The target was PCu(A)C, a bacterial copper chaperone. Its site combined a methionine-rich surface of strands with loops carrying charged and polar side chains.

Target sequence: MMIKSTPTPALMIAALMGLAACNPSSEPKTDAEGGQAAAVVAADAWCRPSPNGAKAGGCYVTLTAATDDRLTGGSTPRAGMVQVHEMKTENGMMTMGEMAQGLPLPAGEAVALAPGGTHLMLMELTAPLVAGETVPLTLNFADAAPVTVQAKVRQPSAAGTDHGAH

Starting binder, a 78-residue minibinder with three helices: DEEEEERFILEIFLQAAPILRAIANSDYSPDEIQIEILEFIEWAEYKFDKHGRGSYRGKRIVREILRYFRRILKALQQ

Structure prediction before any mutation:
Amino acid sequence: MMIKSTPTPALMIAALMGLAACNPSSEPKTDAEGGQAAAVVAADAWCRPSPNGAKAGGCYVTLTAATDDRLTGGSTPRAGMVQVHEMKTENGMMTMGEMAQGLPLPAGEAVALAPGGTHLMLMELTAPLVAGETVPLTLNFADAAPVTVQAKVRQPSAAGTDHGAH
Amino acid sequence: DEEEEERFILEIFLQAAPILRAIANSDYSPDEIQIEILEFIEWAEYKFDKHGRGSYRGKRIVREILRYFRRILKALQQ
């Protein structure tokens, strides 16, 4: 059994490399962590499957902004345009319409897009949205940097679709 | 431009067909049908606005298609 600890001269040399750990411009601005990890956090992104031949579809996401902001639109390679739409009641009828000023995101509040409420409308789909696919969505904000998420194409939740109906 | 208008009208008909098929096959719940009809109407109105100088007959055809779907939507919402 070896009991004699050799002096660790090699470890003392490692201390000389302490400047190498700081040789970057002392502040690695590698991401948004200097200010925030993400100014808007996106979760639970998904899209409904579309009928064959349909040129429009709907996607949903839950957004939490660190400071007051607005969701203004988005983009995807799967469509020619992405707009923020809301359900409205006009003359006793529910209709959809574009939110030209975007969807407000109050600081720290989770805002859920859902069927029957606010949604991302995909216009001019390049191909039908098929259950099991993943759709890359880039979300644009009035103040924050864009966020890209992967939206799963799936049916509404198995509980009969209540979880998004607010 | 008559040929572009005809392609637009054809596109409207082609987009109506999958919704009618979904209704006929009972593939969707009433709520899902409502959402699909609203998306179709909004898409069709967007396309119509881009072609806002279409012929009188073309505009009339598109309005009749949308009117039909709005009647279905009203029935689903009642």

The strands presented target residues Met81, His85, Met87, Met93 to Met96, Met121 and Met123, while the loops supplied Arg48 to Lys55 and Glu124. All structures were computed, and every verdict on binding was a prediction from a modelled interface, not a measurement. Each variant was built from and compared with the incumbent, the best design so far.

## Variant 1: Tyr28

The first swap was tyrosine 28 to leucine, in a binder loop that rested on target Pro51. With leucine introduced, the binder was predicted to be neither tighter nor weaker, and the incumbent stayed. Leucine made no steady contact, suggesting that the ring's contact was dispensable.

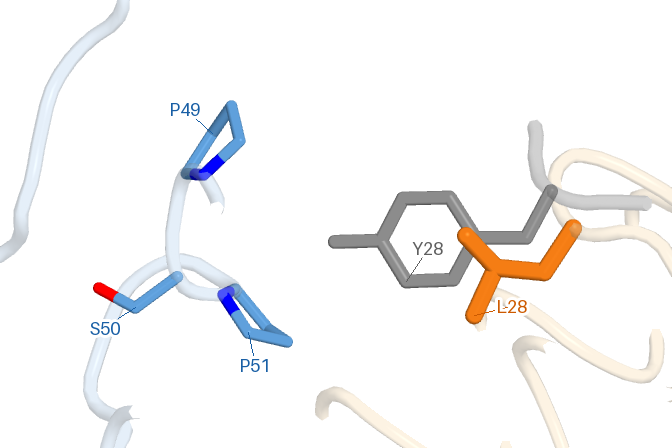
Tyrosine 28 to leucine near target Pro49 to Pro51, with the old side chain gray, the new one orange and the target blue. In every panel, a dashed line is a polar contact in that particular model; the text follows the consensus of the predictions, so the two can differ.

## Variant 2: Glu36 and Glu39

Glutamate 36 went to asparagine and glutamate 39 to proline. Both had formed salt bridges with target Arg48; Glu36 also touched Pro51, and Glu39 lay against Gly57, Met96 and Met121. Compared with the incumbent, the pair produced far looser predicted binding, with no reliable pose. Losing both charges may have hurt, as may proline, which lacks the backbone NH that a helix needs.

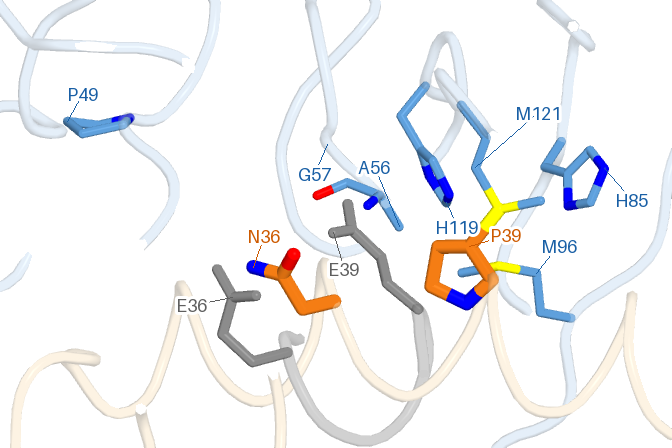
Glutamate 36 to asparagine and glutamate 39 to proline near target Pro49, Gly57, Met96 and Met121.

## Variant 3: Leu38, Glu39, Tyr46 and Lys47

This variant took leucine 38 to lysine, glutamate 39 to alanine, tyrosine 46 to phenylalanine and lysine 47 to arginine. Leu38 had nestled against target Met87 and Met94 to Met96, Glu39 had bridged to Arg48, Tyr46 had covered Met81 and Met123, and Lys47 had paired with Glu124. The computed result was a large loss in affinity. No convincing pose emerged, so blame could not be assigned, though alanine would fill little of Glu39's space.

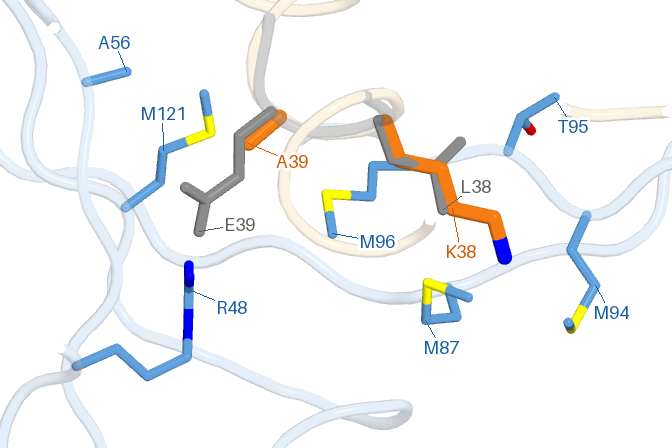
Glutamate 39 to alanine and leucine 38 to lysine, overlaid on the earlier pose near target Arg48, Met87 and Met96.

## Variant 4: Tyr28

Tyrosine 28 to histidine put a smaller ring where the binder met target Pro51. The binder became weaker by prediction and had no dependable pose. Since leucine had been tolerated, lost contact alone seemed an unlikely cause, and the reason remained unclear.

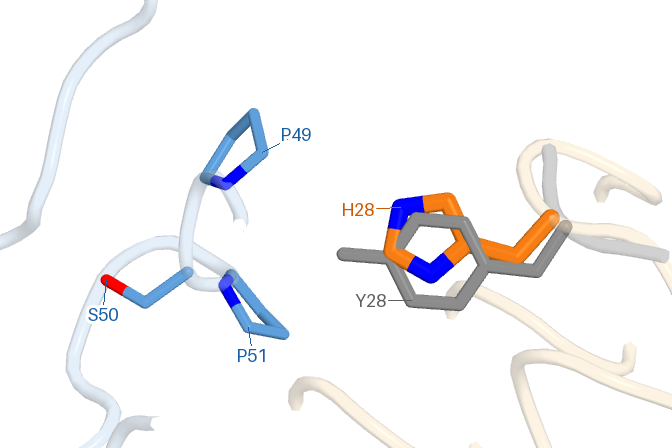
Tyrosine 28 to histidine, overlaid on the earlier pose near target Pro49 to Pro51.

## Variant 5: Lys47

Lysine 47 to arginine altered the binder's salt-bridge partner for target Glu124. It produced about equivalent predicted binding and was not kept. Arginine preserved the bridge, so either positive side chain appeared adequate.

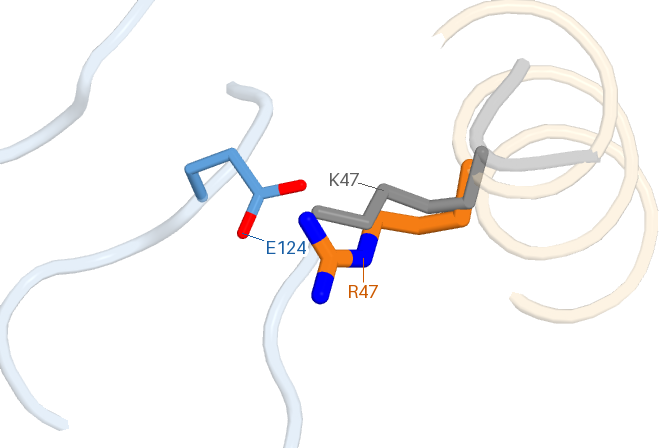
Lysine 47 to arginine beside target Glu124.

## Variant 6: Tyr28 and Glu39

Tyrosine 28, beside target Pro51, went to aspartate, and glutamate 39, between Arg48 and the methionines, to glycine. Against the target, the model gave a large loss in affinity and no trustworthy pose. Glycine removes side-chain packing and tends to loosen helices, but the aspartate could also have contributed.

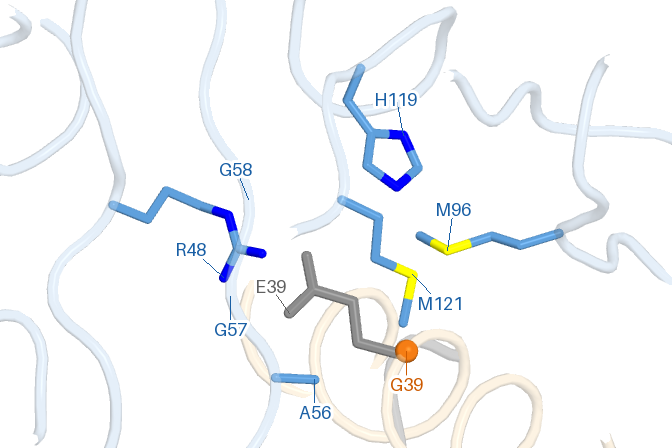
Glutamate 39 to glycine, overlaid on the earlier pose near target Arg48, Met96 and Met121.

## Variant 7: Ala22, Glu32, Glu42 and Tyr46

The swaps were alanine 22 to aspartate, glutamate 32 to aspartate, glutamate 42 to glutamine and tyrosine 46 to tryptophan. Ala22 had lacked steady contacts, and Glu32 had grazed target Gln155 and Pro156. Glu42 had lain on His85, Met96 and Met121, and Tyr46 on Met81 and Met123.

Once these were introduced, the binder was predicted to be tighter and became the incumbent. Gln42 hydrogen-bonded to the backbone of target Met96, and Trp46 covered both methionines and reached Glu124. The aspartates contributed little contact, and binder Glu36 lost its bridge to Arg48. A broad ring suits flexible, nonpolar methionines, but no swap could be credited alone.

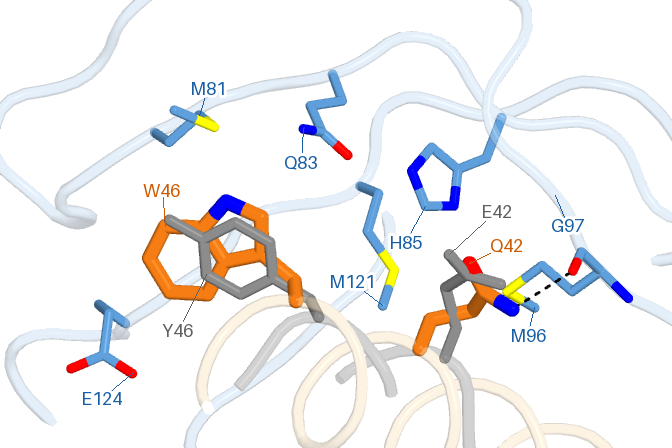
Glutamate 42 to glutamine and tyrosine 46 to tryptophan near target Met81, His85, Met96 and Glu124.

## Variant 8: Ile35 and Leu38

Isoleucine 35 went to valine and leucine 38 to lysine. Ile35 had touched target Arg48, Met87 and Pro115, and Leu38 the stretch from Met94 to Met96. Together they produced far looser predicted binding, without a settled pose. Lys38 had now appeared in two large losses and perhaps suited this nonpolar patch poorly, though it was never tested alone.

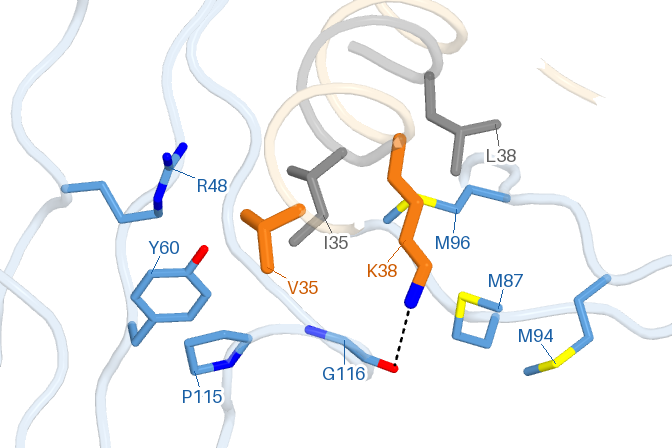
Isoleucine 35 to valine and leucine 38 to lysine near target Arg48, Met87, Met94 and Met96.

## Variant 9: Asp22, Ile35, Leu38 and Trp43

This variant changed aspartate 22 to isoleucine, isoleucine 35 to tryptophan, leucine 38 to tyrosine and tryptophan 43 to lysine. Asp22 had brushed target Pro51, while Ile35 and Leu38 had met the methionines. Trp43 had covered Lys55, Ala56 and Met123 and hydrogen-bonded to Glu124. The prediction was a large loss in affinity, with no credible pose. Two bulky rings may have crowded the interface just as Trp43's contacts were removed.

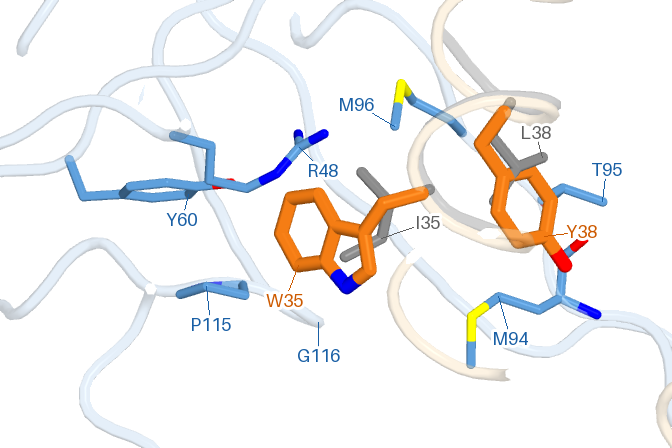
Isoleucine 35 to tryptophan and leucine 38 to tyrosine, overlaid on the earlier pose near target Arg48, Met94 and Met96.

## Variant 10: Gln15 and Asp27

Glutamine 15 went to threonine and aspartate 27 to glycine. Gln15 had touched target Lys55 and hydrogen-bonded to the Gly53 backbone; Asp27, in a loop, had no steady partner. With both swaps, the binder became tighter in the model and took over as incumbent.

Thr15 kept only the Lys55 contact, and Gly27 made none. Elsewhere, binder Asp22 settled on Pro51 and hydrogen-bonded to the Asn52 backbone, and Glu36 regained Arg48. The benefit was probably indirect, through a better-seated binder.

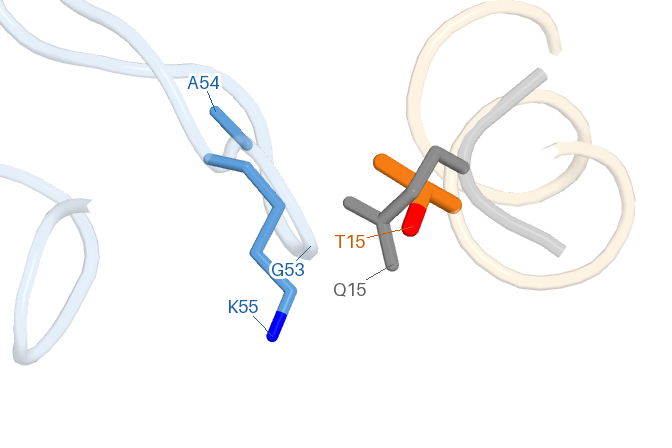
Glutamine 15 to threonine near target Gly53 to Lys55.

## Variant 11: Gln42

Glutamine 42 to glutamate reversed an earlier swap at a residue that touched target His85, Met96 and Met121. It produced roughly equivalent predicted binding, and glutamine stayed. Glutamate kept the packing but lost the hydrogen bond to the Met96 backbone, which therefore seemed to matter little.

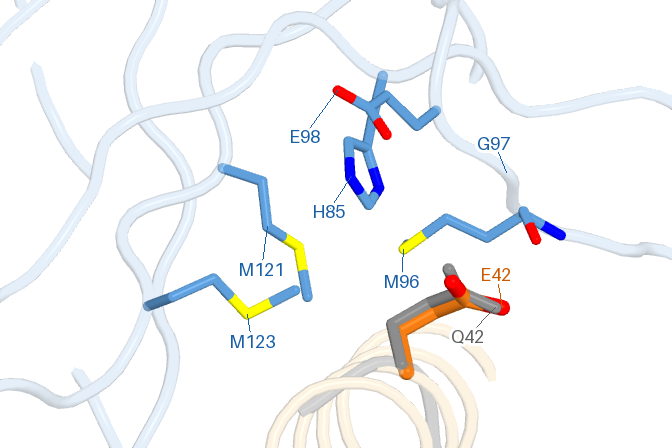
Glutamine 42 to glutamate near target His85, Met96 and Met121.

## Variant 12: Glu36

Glutamate 36 to tyrosine replaced a residue that paired with target Arg48 and touched Pro51. The computed result was a gain in affinity, and a new incumbent. Tyrosine lay against Arg48, Pro49 and Pro51 and hydrogen-bonded to the Pro49 backbone. Binder Asp32 took up a salt bridge with Arg48 as Glu39 gave one up. Aromatic rings pack well on proline and arginine, so the swap likely added contact while leaving the charge paired.

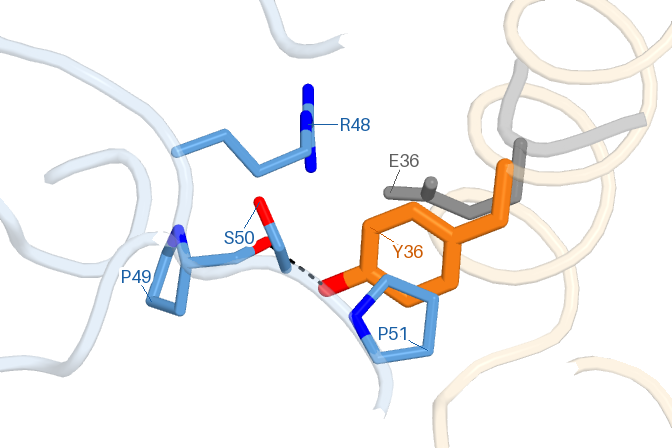
Glutamate 36 to tyrosine beside target Arg48 to Pro51.

## Variant 13: Asp22, Ile35, Glu39 and Leu73

The swaps were aspartate 22 to glutamate, isoleucine 35 to threonine, glutamate 39 to valine and leucine 73 to lysine. Asp22 and Glu39 had hydrogen-bonded to the target backbone at Asn52 and Gly58, respectively. Ile35 had touched Arg48 and Met87, and Leu73 had skimmed Met93 and Met94.

Once these were introduced, the binder was predicted to be weaker. Both hydrogen bonds vanished, as did that of binder Gln42, and Thr35 fell short of Met87. A new bond from Lys73 to the Met94 backbone apparently could not compensate.

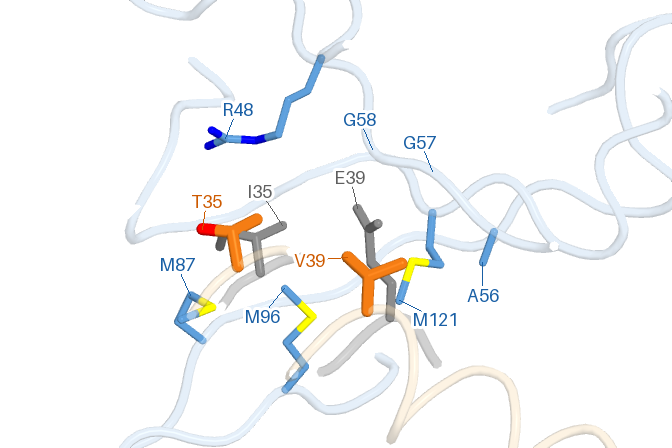
Glutamate 39 to valine and isoleucine 35 to threonine near target Arg48, Gly58, Met87 and Met96.

## Variant 14: Asp32 and Gln34

Aspartate 32, the partner of target Arg48, went to proline, and glutamine 34, which grazed Met94, to arginine. Relative to the incumbent, they produced looser predicted binding. Pro32 made no steady contact, and Arg34 still only grazed Met94. Although binder Glu39 picked up Arg48, Ile19 and Asp22 lost packing on the target's loop, suggesting an unfavorable shift in seating.

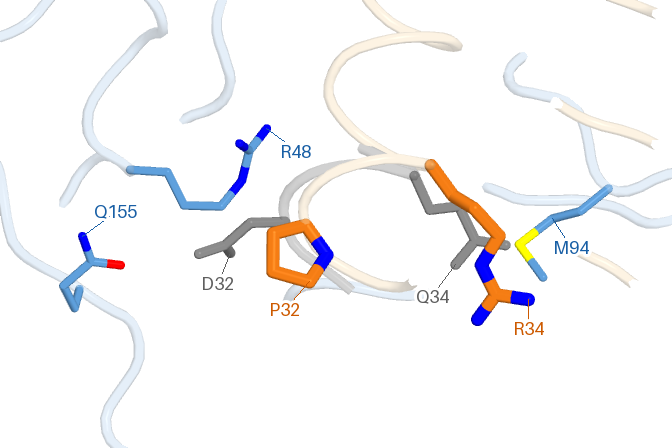
Aspartate 32 to proline and glutamine 34 to arginine near target Arg48, Met94 and Gln155.

## Variant 15: Glu11 and Leu38

Glutamate 11, near the like charge of target Glu124, went to glutamine, and leucine 38, on Met94 to Met96, to glutamate. The model showed essentially no change in affinity, and neither was kept. Gln11 had no steady contact. Glu38 lost Met94 but hydrogen-bonded to the Met96 backbone, so this position could evidently hold a charge, although the two swaps may have offset each other.

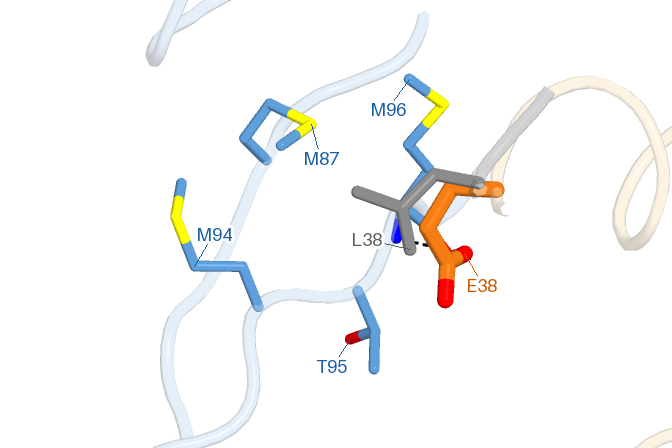
Leucine 38 to glutamate near target Met87 and Met94 to Met96.

## Variant 16: Ile19 and Asp32

Isoleucine 19, on target Gly53 and Ala54, went to leucine, and aspartate 32, paired with Arg48, to glutamate. The binder became neither tighter nor weaker by prediction, leaving the incumbent in place. Leu19 touched Pro51 instead, Glu32 kept the bridge, and binder Glu11 paired with Lys55. Similar chemistry seemed to serve equally well.

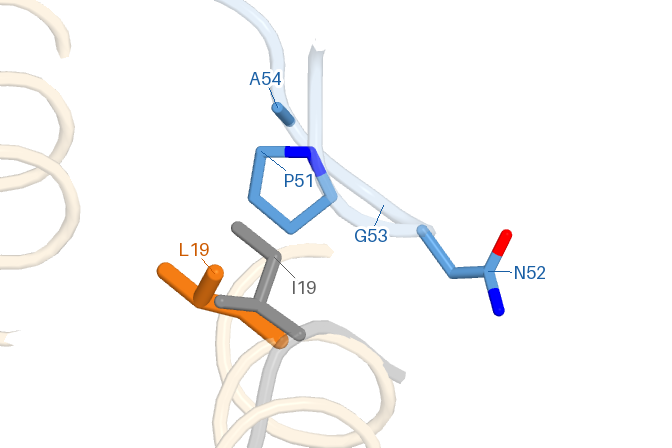
Isoleucine 19 to leucine near target Pro51 to Ala54.

## Variant 17: Pro18

Proline 18 to isoleucine changed a residue in the binder's first helix that touched target Gly53. It produced tighter predicted binding and was carried forward. Isoleucine covered both Asn52 and Gly53, and binder Glu11 bridged to Lys55. That bridge had appeared in the previous variant without a gain, so added packing or a more regular helix was the likelier cause.

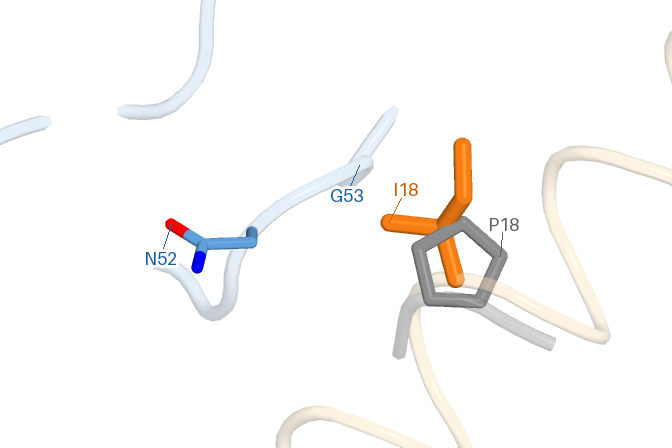
Proline 18 to isoleucine beside target Asn52 and Gly53.

## Variant 18: Thr15, Asp22, Asp32 and Glu39

This variant took threonine 15 to isoleucine, aspartate 22 to histidine, aspartate 32 to alanine and glutamate 39 to isoleucine. Thr15 had touched target Lys55, Asp22 had hydrogen-bonded to Asn52, Asp32 had paired with Arg48, and Glu39 had bonded to the Gly58 backbone. The computed result was a large loss in affinity. Both isoleucines kept their predecessors' packing, but all those polar links disappeared, suggesting that packing could not replace them.

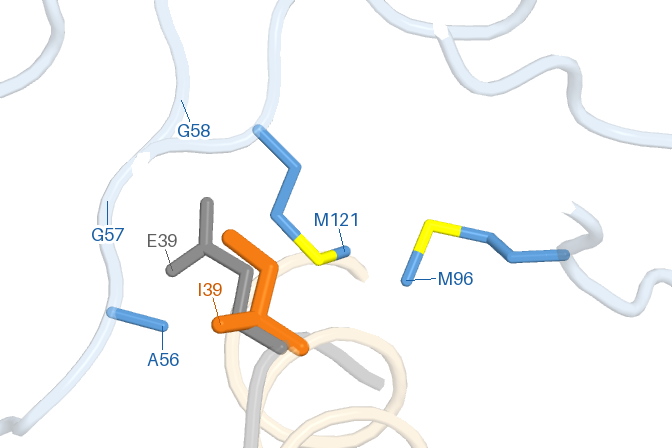
Glutamate 39 to isoleucine near target Ala56 to Gly58, Met96 and Met121.

## What the predictions favored

The best design was variant 17, which carried Thr15, Ile18, Asp22, Gly27, Asp32, Tyr36, Gln42 and Trp46. It was predicted to bind far better than the start, with a confidently modelled interface.

Final sequence: DEEEEERFILEIFLTAAIILRDIANSGYSPDDIQIYILEFIQWAEWKFDKHGRGSYRGKRIVREILRYFRRILKALQQ

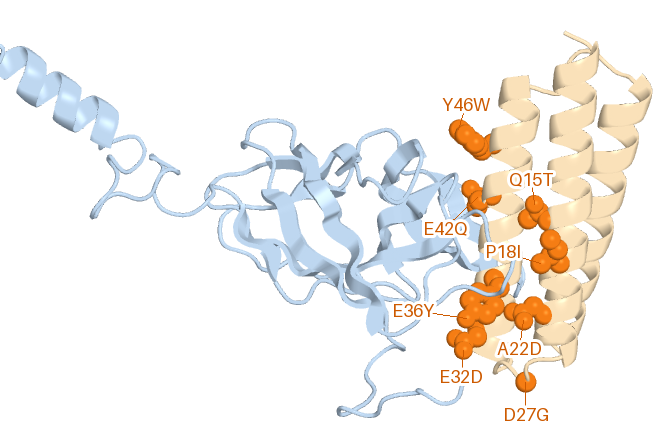
The final complex, with the target pale blue, the binder pale orange and side chains that differ from the start as orange spheres.

The binder's second helix carried most of the interface. Over the target's methionines, the predictions favored nonpolar Ile35 and a broad ring such as Trp46, with leucine or glutamate at 38 and glutamine or glutamate at 42. Binder Trp43 and a positive residue at 47 engaged target Glu124, while the third helix rested on Met93.

Along the target's loop from Arg48 to Lys55, the predictions favored binder Tyr36 and Ile18, each supported by a single swap. They also favored an acid at 32 for Arg48 and Asp22 for hydrogen bonds to Asn52.

Histidine at binder position 28 was disfavored on its own. Other cautions came only from combined swaps: every variant that replaced Glu39 or Ile35, put lysine at 38 or added proline to the second helix was predicted to bind more weakly.